# A nanobody against a DUF6933 domain-containing protein, one step at a time

The target is a bacterial DUF6933 domain-containing protein, and the binder is a nanobody, with each chain numbered sequentially from its first residue.

Target sequence: MQLIRCTKKLQKEIGLKNDALVQPDPTPSLLGSWHANLIIIGQSRCVLFVNDKTLFNFLIPDVPKEQFCQLDRLFRDFLQCILAEEGFDTTTTDKILQEYAEIGFANTNSKSVLGSMNDLAQHYKYHIEDAGGVHSYMIPQIVHDLNRMPMSAIAACYPIDALRELYKA

Starting nanobody: QVQLVESGGGLVQPGGSLRLSCVDSRSSRFVFSKNWYRQAPGKERELVAALAMNGRTDYADSVKGRFTISRDNAKNTVYLQMRDLKPEDTAVYYCNLEVSFRSDYNPWGQGTQVTVSS

A model of the two together, with the target as the first chain:
């Protein structure tokens, strides 16, 4: 089981109760847990995901209220799509997605990742609004570009570089 | 603006085969599902086959075992292989991509006619 650590705003939107939150005992894994937050852009609910180890990140735009109960499925589907856009082959993508076959939701636990996630959220909001809103065809390019932004909390130059380093053959 | 171009339709005898193609000429985007729909005269448009990004396929009961959906990502193309065609399969076949939760942002092709007649 892998963890997605949700902010209180996101937990409320999902409808998570305290008894549904997973206690922190994560399975050792290569890519590991993620943090997630609800980001309002205009009147639209978006979900930002940030990987704890690499700060690799993506945003799911304009999530309908009824889809929040399947956020684990949305996470996997979007992650698969974004890895394909980044040029990962199917073998590596399947290896990554196997870590997330079973997802638990947990409380946040890292000021550093939350700080990075807040910085990324401001960039996502700015660029999405500049591109015409949450239905813009430019959103995959924005995700691509924001994984090529220097992040002081990681040793690699960019989040995409940190991700690739984990899966170096 | 996305353009989807279907091809491969035509007139075929019962028991025959056709392969429909749909080329997505403008896509570098998140595609959740690649779908084929059909609409017969006087009927509502119905889903025929769907291919999710994870490879899962779904078929209408009326075409299971006869139709196969597939893709060639290098060519940005989705296929519908139709075998053992019946007069009831006569319809305009439409390609559709699911790229957004809002259906009005999900592009449709113009359609290709399939006619099954002796």
């Amino acid at each position: 089981m892998q963890l997605i650590r949700c902010t209180k705003k996101l937990q409320k939107e999902i409808g998570l109760k305290n008894d549904a939150l997973v206690q922190p005992d994560p399975t050792p894994s290569l890519l590991g847990s993620w943090h997630a937050n609800l980001i309002i852009i205009g009147q639209s609910r978006c979900v930002l995901f940030v990987n704890d180890k690499t700060l690799f990140n993506f945003l799911i735009p304009d999530v309908p209220k009824e889809q929040f109960c399947q956020l684990d499925r949305l996470f996997r589907d979007f992650l698969q799509c974004i890895l394909a856009e980044e040029g990962f082959d199917t073998t590596t993508t399947d290896k990554i997605l196997q870590e997330y076959a079973e997802i638990g939701f947990a409380n946040t636990n890292s000021k550093s990742v939350l700080g990075s996630m807040n910085d990324l959220a401001q960039h996502y909001k700015y660029h999405i609004e500049d591109a015409g809103g949450v239905h813009s065809y430019m959103i995959p390019q924005i995700v691509h570009d924001l994984n090529r932004m220097p992040m002081s909390a990681i040793a690699a130059c960019y989040p995409i570089d940190a991700l690739r380093e984990l899966y170096k053959a | 603006q996305v353009q989807l171009v279907e091809s491969g339709g035509g007139l075929v005898q019962p028991g025959g085969s056709l392969r429909l193609s749909c080329v997505d000429s403008r896509s570098s985007r998140f595609v959740f599902s690649k779908n084929w729909y059909r609409q017969a005269p006087g009927k509502e448009r119905e889903l025929v086959a769907a291919l999710a990004m994870n490879g899962r396929t779904d078929y209408a009961d009326s075409v299971k075992g006869r139709f196969t959906i597939s893709r060639d990502n290098a060519k940005n193309t989705v296929y519908l292989q139709m075998r053992d065609l019946k007069p009831e399969d006569t319809a305009v076949y439409y390609c559709n991509l699911e790229v957004s939760f809002r259906s009005d942002y999900n592009p449709w092709g113009q359609g290709t006619q399939v006619t099954v007649s002796s």

Both the structures and the effects on binding described here are computed, and no experiment has yet tested them.

## 1. Residue 53 in CDR2

What happens if M53→I swaps one hydrophobic side chain for another in CDR2? The starting design has no reliably modeled placement on the target, so the contacts of M53 cannot be stated.

The mutant ranks far better and becomes the current lead. I53 now rests against target residues D77, Q80 and C81, and its backbone hydrogen-bonds to Q80. Both residues are hydrophobic, so greasiness alone does not explain the gain; the branched shape of isoleucine may suit this spot better.

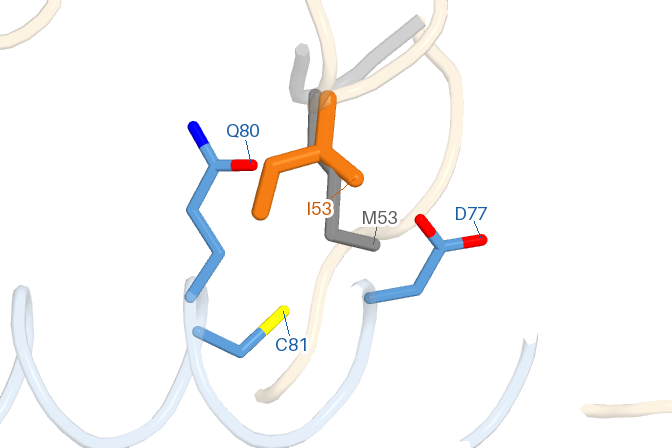
The M53→I mutation beside target residues D77, Q80 and C81, with the old side chain gray, the new one orange and the target blue. Each close-up shows one of several predicted models, with close polar atoms joined by dashes; the text goes by what most predictions agree on, which may be fewer bonds.

## 2. A hydroxyl at position 32

In CDR1 of the current lead, F32 lies against D77, F78 and C81 of the target. Does F32→Y, which keeps the ring and adds a hydroxyl, help or hurt?

Predicted affinity decreases sharply, and I53 goes forward without this mutation. The model no longer places the binder with confidence, so Y32 has no contacts to report. A likely reason is the cost of putting a polar group where the phenylalanine met F78 and C81.

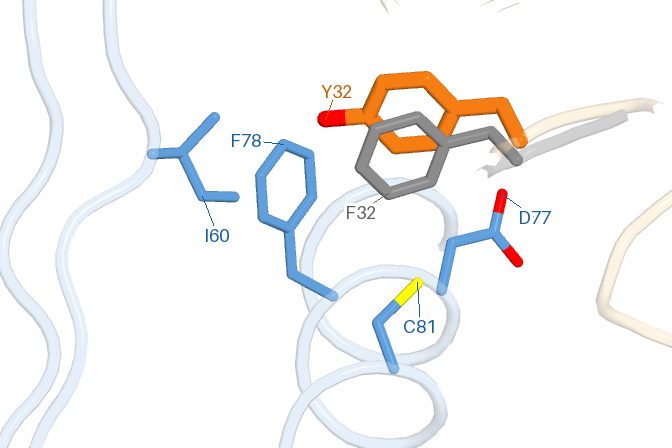
The F32→Y mutation, laid onto the earlier design's pose, near target residues I60, D77, F78 and C81.

## 3. Two CDR1 rings and a CDR3 tyrosine

Three mutations arrive together: F30→L, F32→E and Y105→T. In the current lead, F30 touches F78, C81, I82, P140 and V143, F32 touches D77, F78 and C81, and Y105 in CDR3 leans on H135. How does the trio fare?

It substantially underperforms the current lead in silico, which stays unchanged. The binding pose becomes unreliable, so no new contacts can be read. One plausible contributor is E32, whose negative charge would sit near the target's acidic D77, but the three changes cannot be separated.

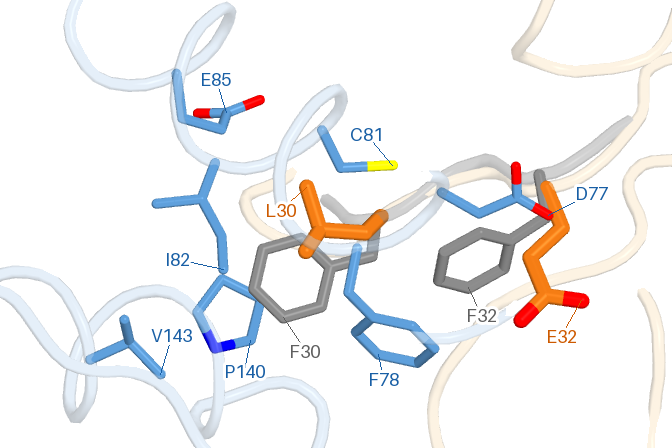
The F30→L and F32→E mutations, laid onto the earlier design's pose, near target residues D77, F78, C81, I82, E85, P140 and V143.

## 4. Changes at both ends of the interface

Now consider R29→T and F30→Y in CDR1 with F101→W in CDR3. R29 makes only light contact with E85 and P140. F30 covers F78, C81, I82, P140 and V143, while F101 meets I60, V63, P64, Q67 and L74. Can the interface absorb all three?

Computed binding goes down by a large margin, and none of the three is kept. The pose is again uncertain. Y30 would bring a polar hydroxyl to a largely hydrophobic patch, which may contribute, but the result does not show which mutation matters most.

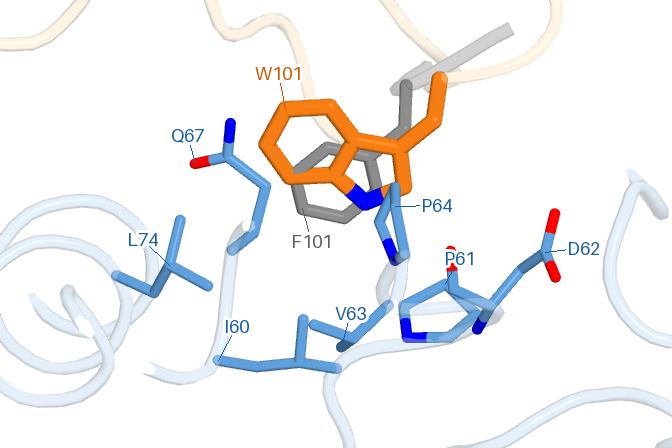
The F101→W mutation near target residues I60, P61, D62, V63, P64, Q67 and L74.

## 5. Methionine returns to position 53

What if I53→M is combined with R102→S and Y105→D in CDR3? I53 contacts D77, Q80 and C81 and forms the backbone hydrogen bond to Q80; R102 and Y105 both touch H135.

The combination ranks far worse, so the current lead still carries I53, R102 and Y105. No trustworthy pose remains to compare. The loss agrees with the first step, where isoleucine outranks methionine, though the two CDR3 changes may share the blame: both replace a large side chain with a smaller one.

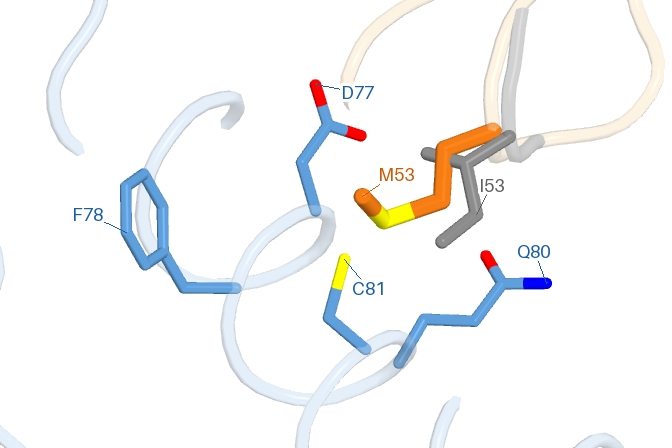
The I53→M mutation, laid onto the earlier design's pose, near target residues D77, F78, Q80 and C81.

## 6. A larger aromatic at position 30

F30 in CDR1 sits against F78, C81, I82, P140 and V143. Is there room for F30→W?

The mutation is predicted to improve binding, and W30 joins I53 in the current lead. W30 keeps all the contacts of F30 and adds I139, while F101 also reaches F78. The larger aromatic surface probably covers more of this hydrophobic patch.

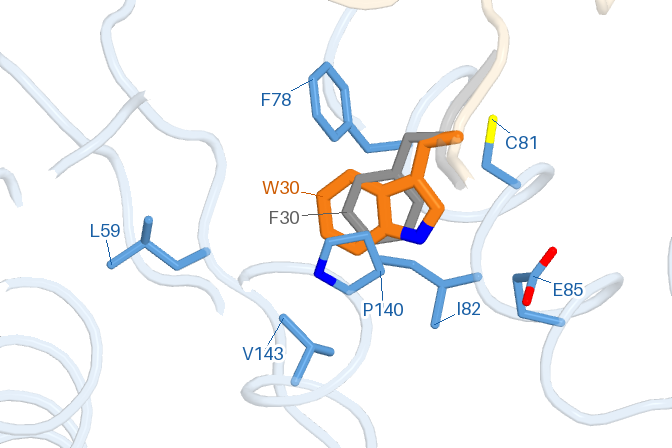
The F30→W mutation near target residues L59, F78, C81, I82, E85, P140 and V143.

## 7. Two phenylalanines become leucines

Take F32→L in CDR1 together with F101→L in CDR3. F32 touches D77, F78 and C81; F101 spans I60, D62, V63, P64, Q67, L74 and F78. Does trading both rings for smaller side chains weaken the design?

The pair outperforms the current lead in silico, and both leucines are carried forward. L32 keeps D77 and F78 but leaves C81. L101 keeps V63, P64, L74 and F78. Meanwhile R102 gains contacts with D62 and P64, including a salt bridge with D62. That pairing of opposite charges may help offset the lost contacts, but neither leucine can be credited alone.

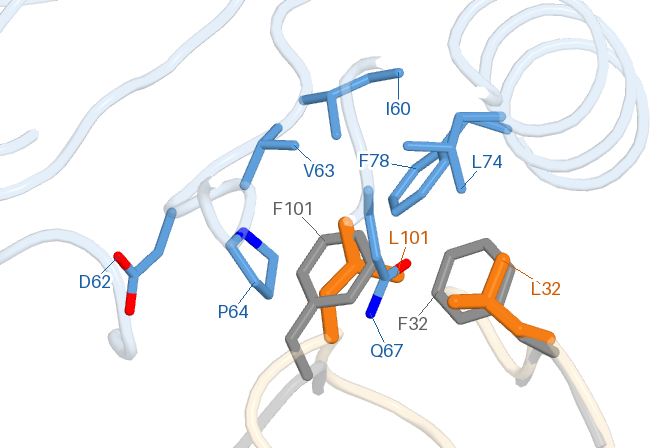
The F101→L and F32→L mutations near target residues I60, D62, V63, P64, Q67, L74 and F78.

## 8. One positive charge for another

R26, in CDR1, rests against Y137 of the target. Does R26→K change anything?

Predicted affinity is essentially unchanged, and the current lead keeps R26. K26 touches Y137 only lightly. Since both side chains are positively charged and this is the residue's only listed contact, the position appears tolerant of the swap.

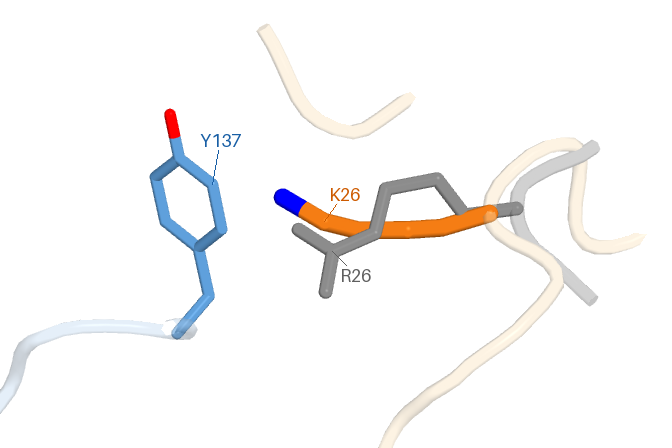
The R26→K mutation beside target residue Y137.

## 9. Three positions with little contact

What can S28→T and K34→M in CDR1, plus D104→E in CDR3, do to binding? S28 only grazes E85, and neither K34 nor D104 has a steady contact with the target.

The trio ranks better, and T28, M34 and E104 all enter the current lead. Yet none of the new residues makes a steady target contact. The contacts therefore do not explain the gain, and it cannot be assigned to any one mutation.

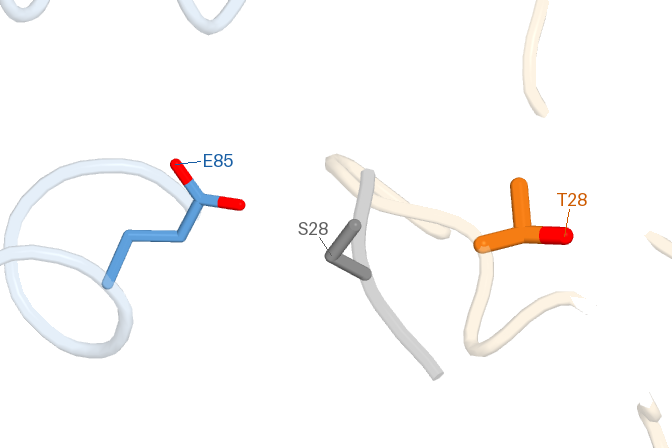
The S28→T mutation beside target residue E85.

## 10. A charge at position 101

Here I53→L, L101→R and Y105→L are made together. I53 contacts D77, Q80 and C81, with its backbone bonded to Q80; L101 lies on V63, P64, L74 and F78; Y105 touches H135. How much does the interface tolerate?

Computed binding goes down steeply, and the current lead is retained. The model gives no dependable pose. R101 would place a charge where leucine met mostly hydrophobic residues, a likely source of trouble, although the other two mutations are not ruled out.

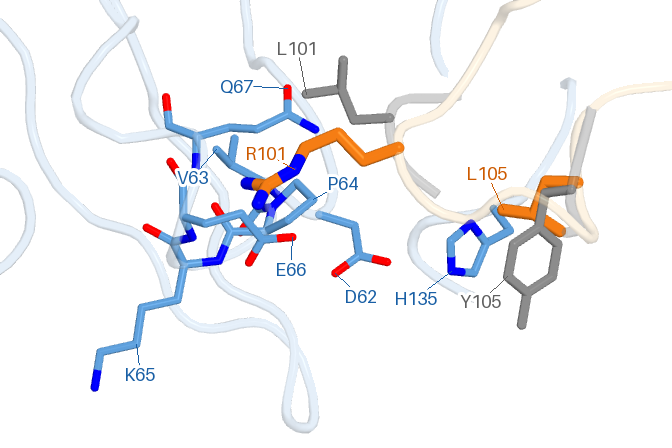
The L101→R and Y105→L mutations, laid onto the earlier design's pose, near target residues D62, V63, P64, K65, E66, Q67 and H135.

## 11. Two arginines and a leucine

Suppose R29→M, L101→T and R102→W are combined. R29 contacts E85 and P140, with a salt bridge to E85 and a hydrogen bond to Q141. L101 meets V63, P64, L74 and F78. R102 touches D62, P64 and H135 and forms a salt bridge with D62. What follows?

Predicted affinity falls by a wide margin, so all three original residues stay. The pose is too uncertain to show new contacts. Neither M29 nor W102 carries the positive charge needed for the earlier salt bridges, which plausibly contributes, but the polar T101 is changed at the same time.

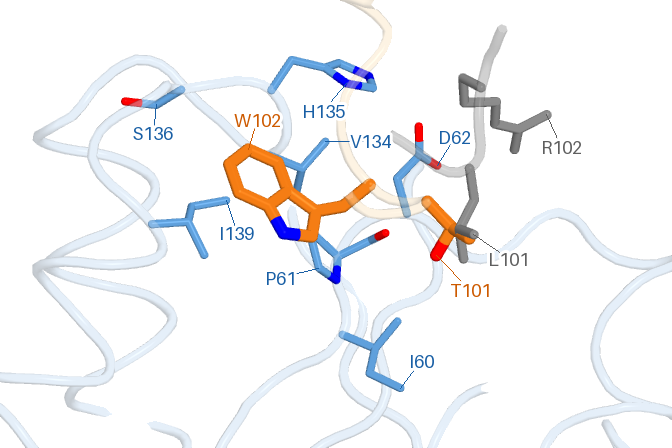
The R102→W and L101→T mutations, laid onto the earlier design's pose, near target residues I60, P61, D62, V134, H135, S136 and I139.

## 12. A tyrosine at position 101

L101 contacts V63, P64, L74 and F78. Would L101→Y, tested alone, use this site better?

It ranks worse, and L101 remains. Y101 reaches Q67 but gives up V63, and R102 loses its contact with H135. The bulkier, more polar side chain seems a poorer match for this mainly hydrophobic site.

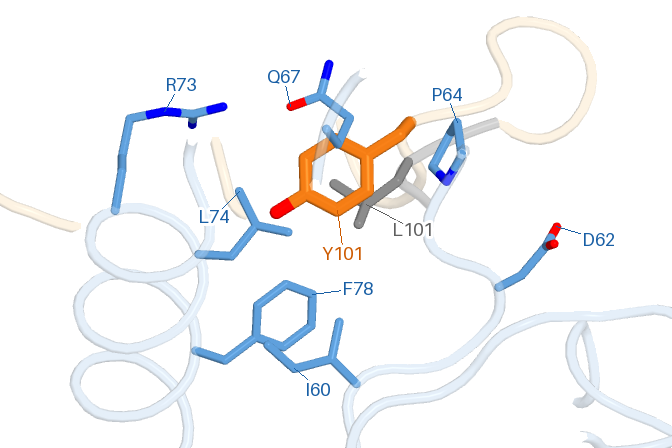
The L101→Y mutation near target residues I60, D62, P64, Q67, R73, L74 and F78.

## 13. Phenylalanine returns to position 32

L32 touches D77 and F78. What does L32→F do by itself in the current lead?

The mutation is predicted to impair binding, and L32 stays. F32 regains C81, but elsewhere I53 loses D77 and its backbone hydrogen bond to Q80, and R102 loses H135. The larger ring may fit less well beside its neighbors, so an extra local contact does not guarantee a better interface.

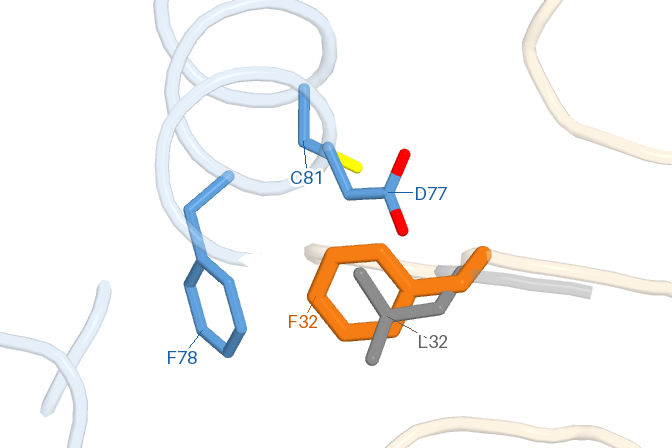
The L32→F mutation near target residues D77, F78 and C81.

## 14. Two smaller side chains in CDR3

L101→V and Y105→S shrink two CDR3 side chains together. L101 contacts V63, P64, L74 and F78, and Y105 rests on H135. Is the smaller pair sufficient?

The double mutant ranks far worse and is not carried forward. V101 keeps the leucine's contacts and adds Q67, while S105 only brushes H135. I53 loses D77 and its hydrogen bond to Q80, and R102 loses H135. Serine's small size likely explains the weaker touch at H135, but this pair cannot divide the overall loss.

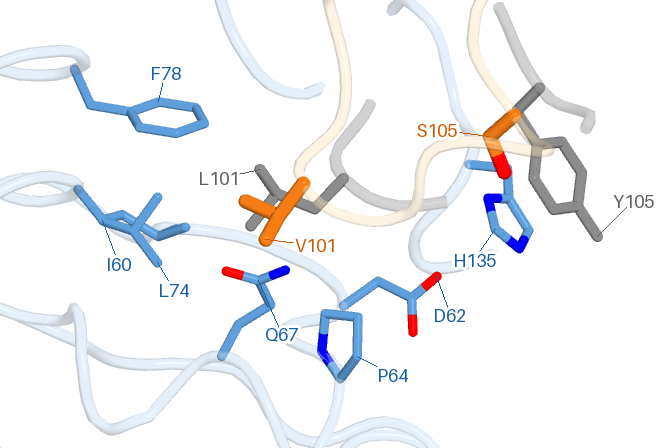
The L101→V and Y105→S mutations near target residues I60, D62, P64, Q67, L74, F78 and H135.

## 15. Removing the charge at position 29

What if R29→I, L32→M and Y105→Q occur together? R29 contacts E85 and P140, pairs with E85 through a salt bridge and hydrogen-bonds to Q141. L32 touches D77 and F78; Y105 touches H135.

The trio greatly underperforms the current lead in silico, which is unchanged. I29 has only faint contact with E85 and P140, M32 keeps F78 but not D77, and Q105 still meets H135. V2 gains Y137, while R102 loses H135. Uncharged isoleucine cannot form the salt bridge with E85, a probable part of the loss, though not a proven sole cause.

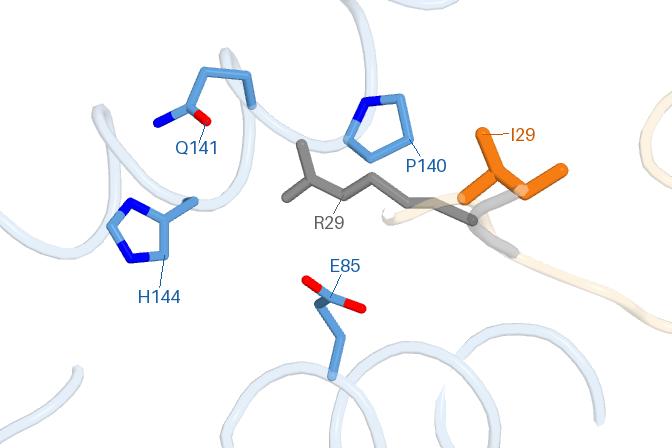
The R29→I mutation near target residues E85, P140, Q141 and H144.

## 16. Valine alone at position 101

L101 sits on V63, P64, L74 and F78. With Y105 left intact, how does L101→V behave?

Computed binding again goes down by a large margin, so L101 is retained. V101 gains Q67 but loses V63; I53 loses D77 and R102 loses H135. Valine is hydrophobic but smaller, and may fill the site less well. This mutation alone is enough for a large predicted loss, without any change at Y105.

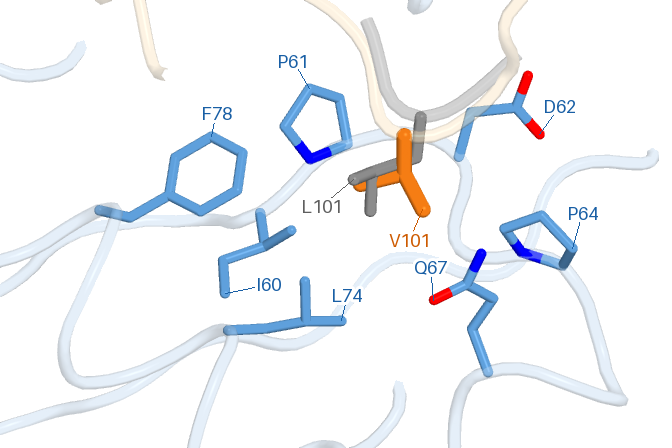
The L101→V mutation near target residues I60, D62, P64, Q67, L74 and F78.

## The final design and what this target wants

The overall best is the lead from step 9, carrying M53→I, F30→W, F32→L, F101→L, S28→T, K34→M and D104→E. It ranks far better than the starting design.

Final nanobody: QVQLVESGGGLVQPGGSLRLSCVDSRSTRWVLSMNWYRQAPGKERELVAALAINGRTDYADSVKGRFTISRDNAKNTVYLQMRDLKPEDTAVYYCNLEVSLRSEYNPWGQGTQVTVSS

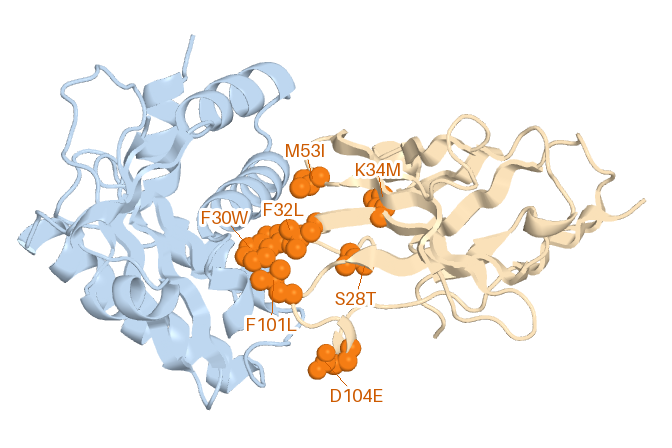
The whole final complex, with the target pale blue, the binder pale orange and the side chains that differ from the start shown as orange spheres.

For this target, the predictions favor a hydrophobic center with charged contacts on either side. Position 30 favors a large aromatic: W30 outranks F30 and covers F78, C81, I82, I139, P140 and V143. Leucine and tyrosine there appear only in losing combinations, so their separate effects are unknown.

Position 32 favors leucine against D77 and F78. Phenylalanine ranks worse in the later lead, and tyrosine far worse in an earlier one. Position 53 favors isoleucine near D77, Q80 and C81; methionine is worse in the direct comparison, while leucine is tested only in a group.

Position 101 favors leucine against V63, P64, L74 and F78. Tyrosine and valine each lose alone, so neither added size nor hydrophobicity is enough. Arginine, threonine and tryptophan fare badly there only alongside other mutations.

Arginine is the favored choice at 29, facing E85, and at 102, facing D62. Y105 is worth keeping against H135. The evidence at these three positions comes only from combined mutations, so it is suggestive. R26, by contrast, accepts lysine with little predicted change.

The predictions advise against polar or charged groups in the hydrophobic center, and against giving up the arginines' charges without good reason. They also advise against judging a mutation by its own contacts alone: at positions 32 and 101, replacements that gain a local contact still rank worse as contacts elsewhere disappear.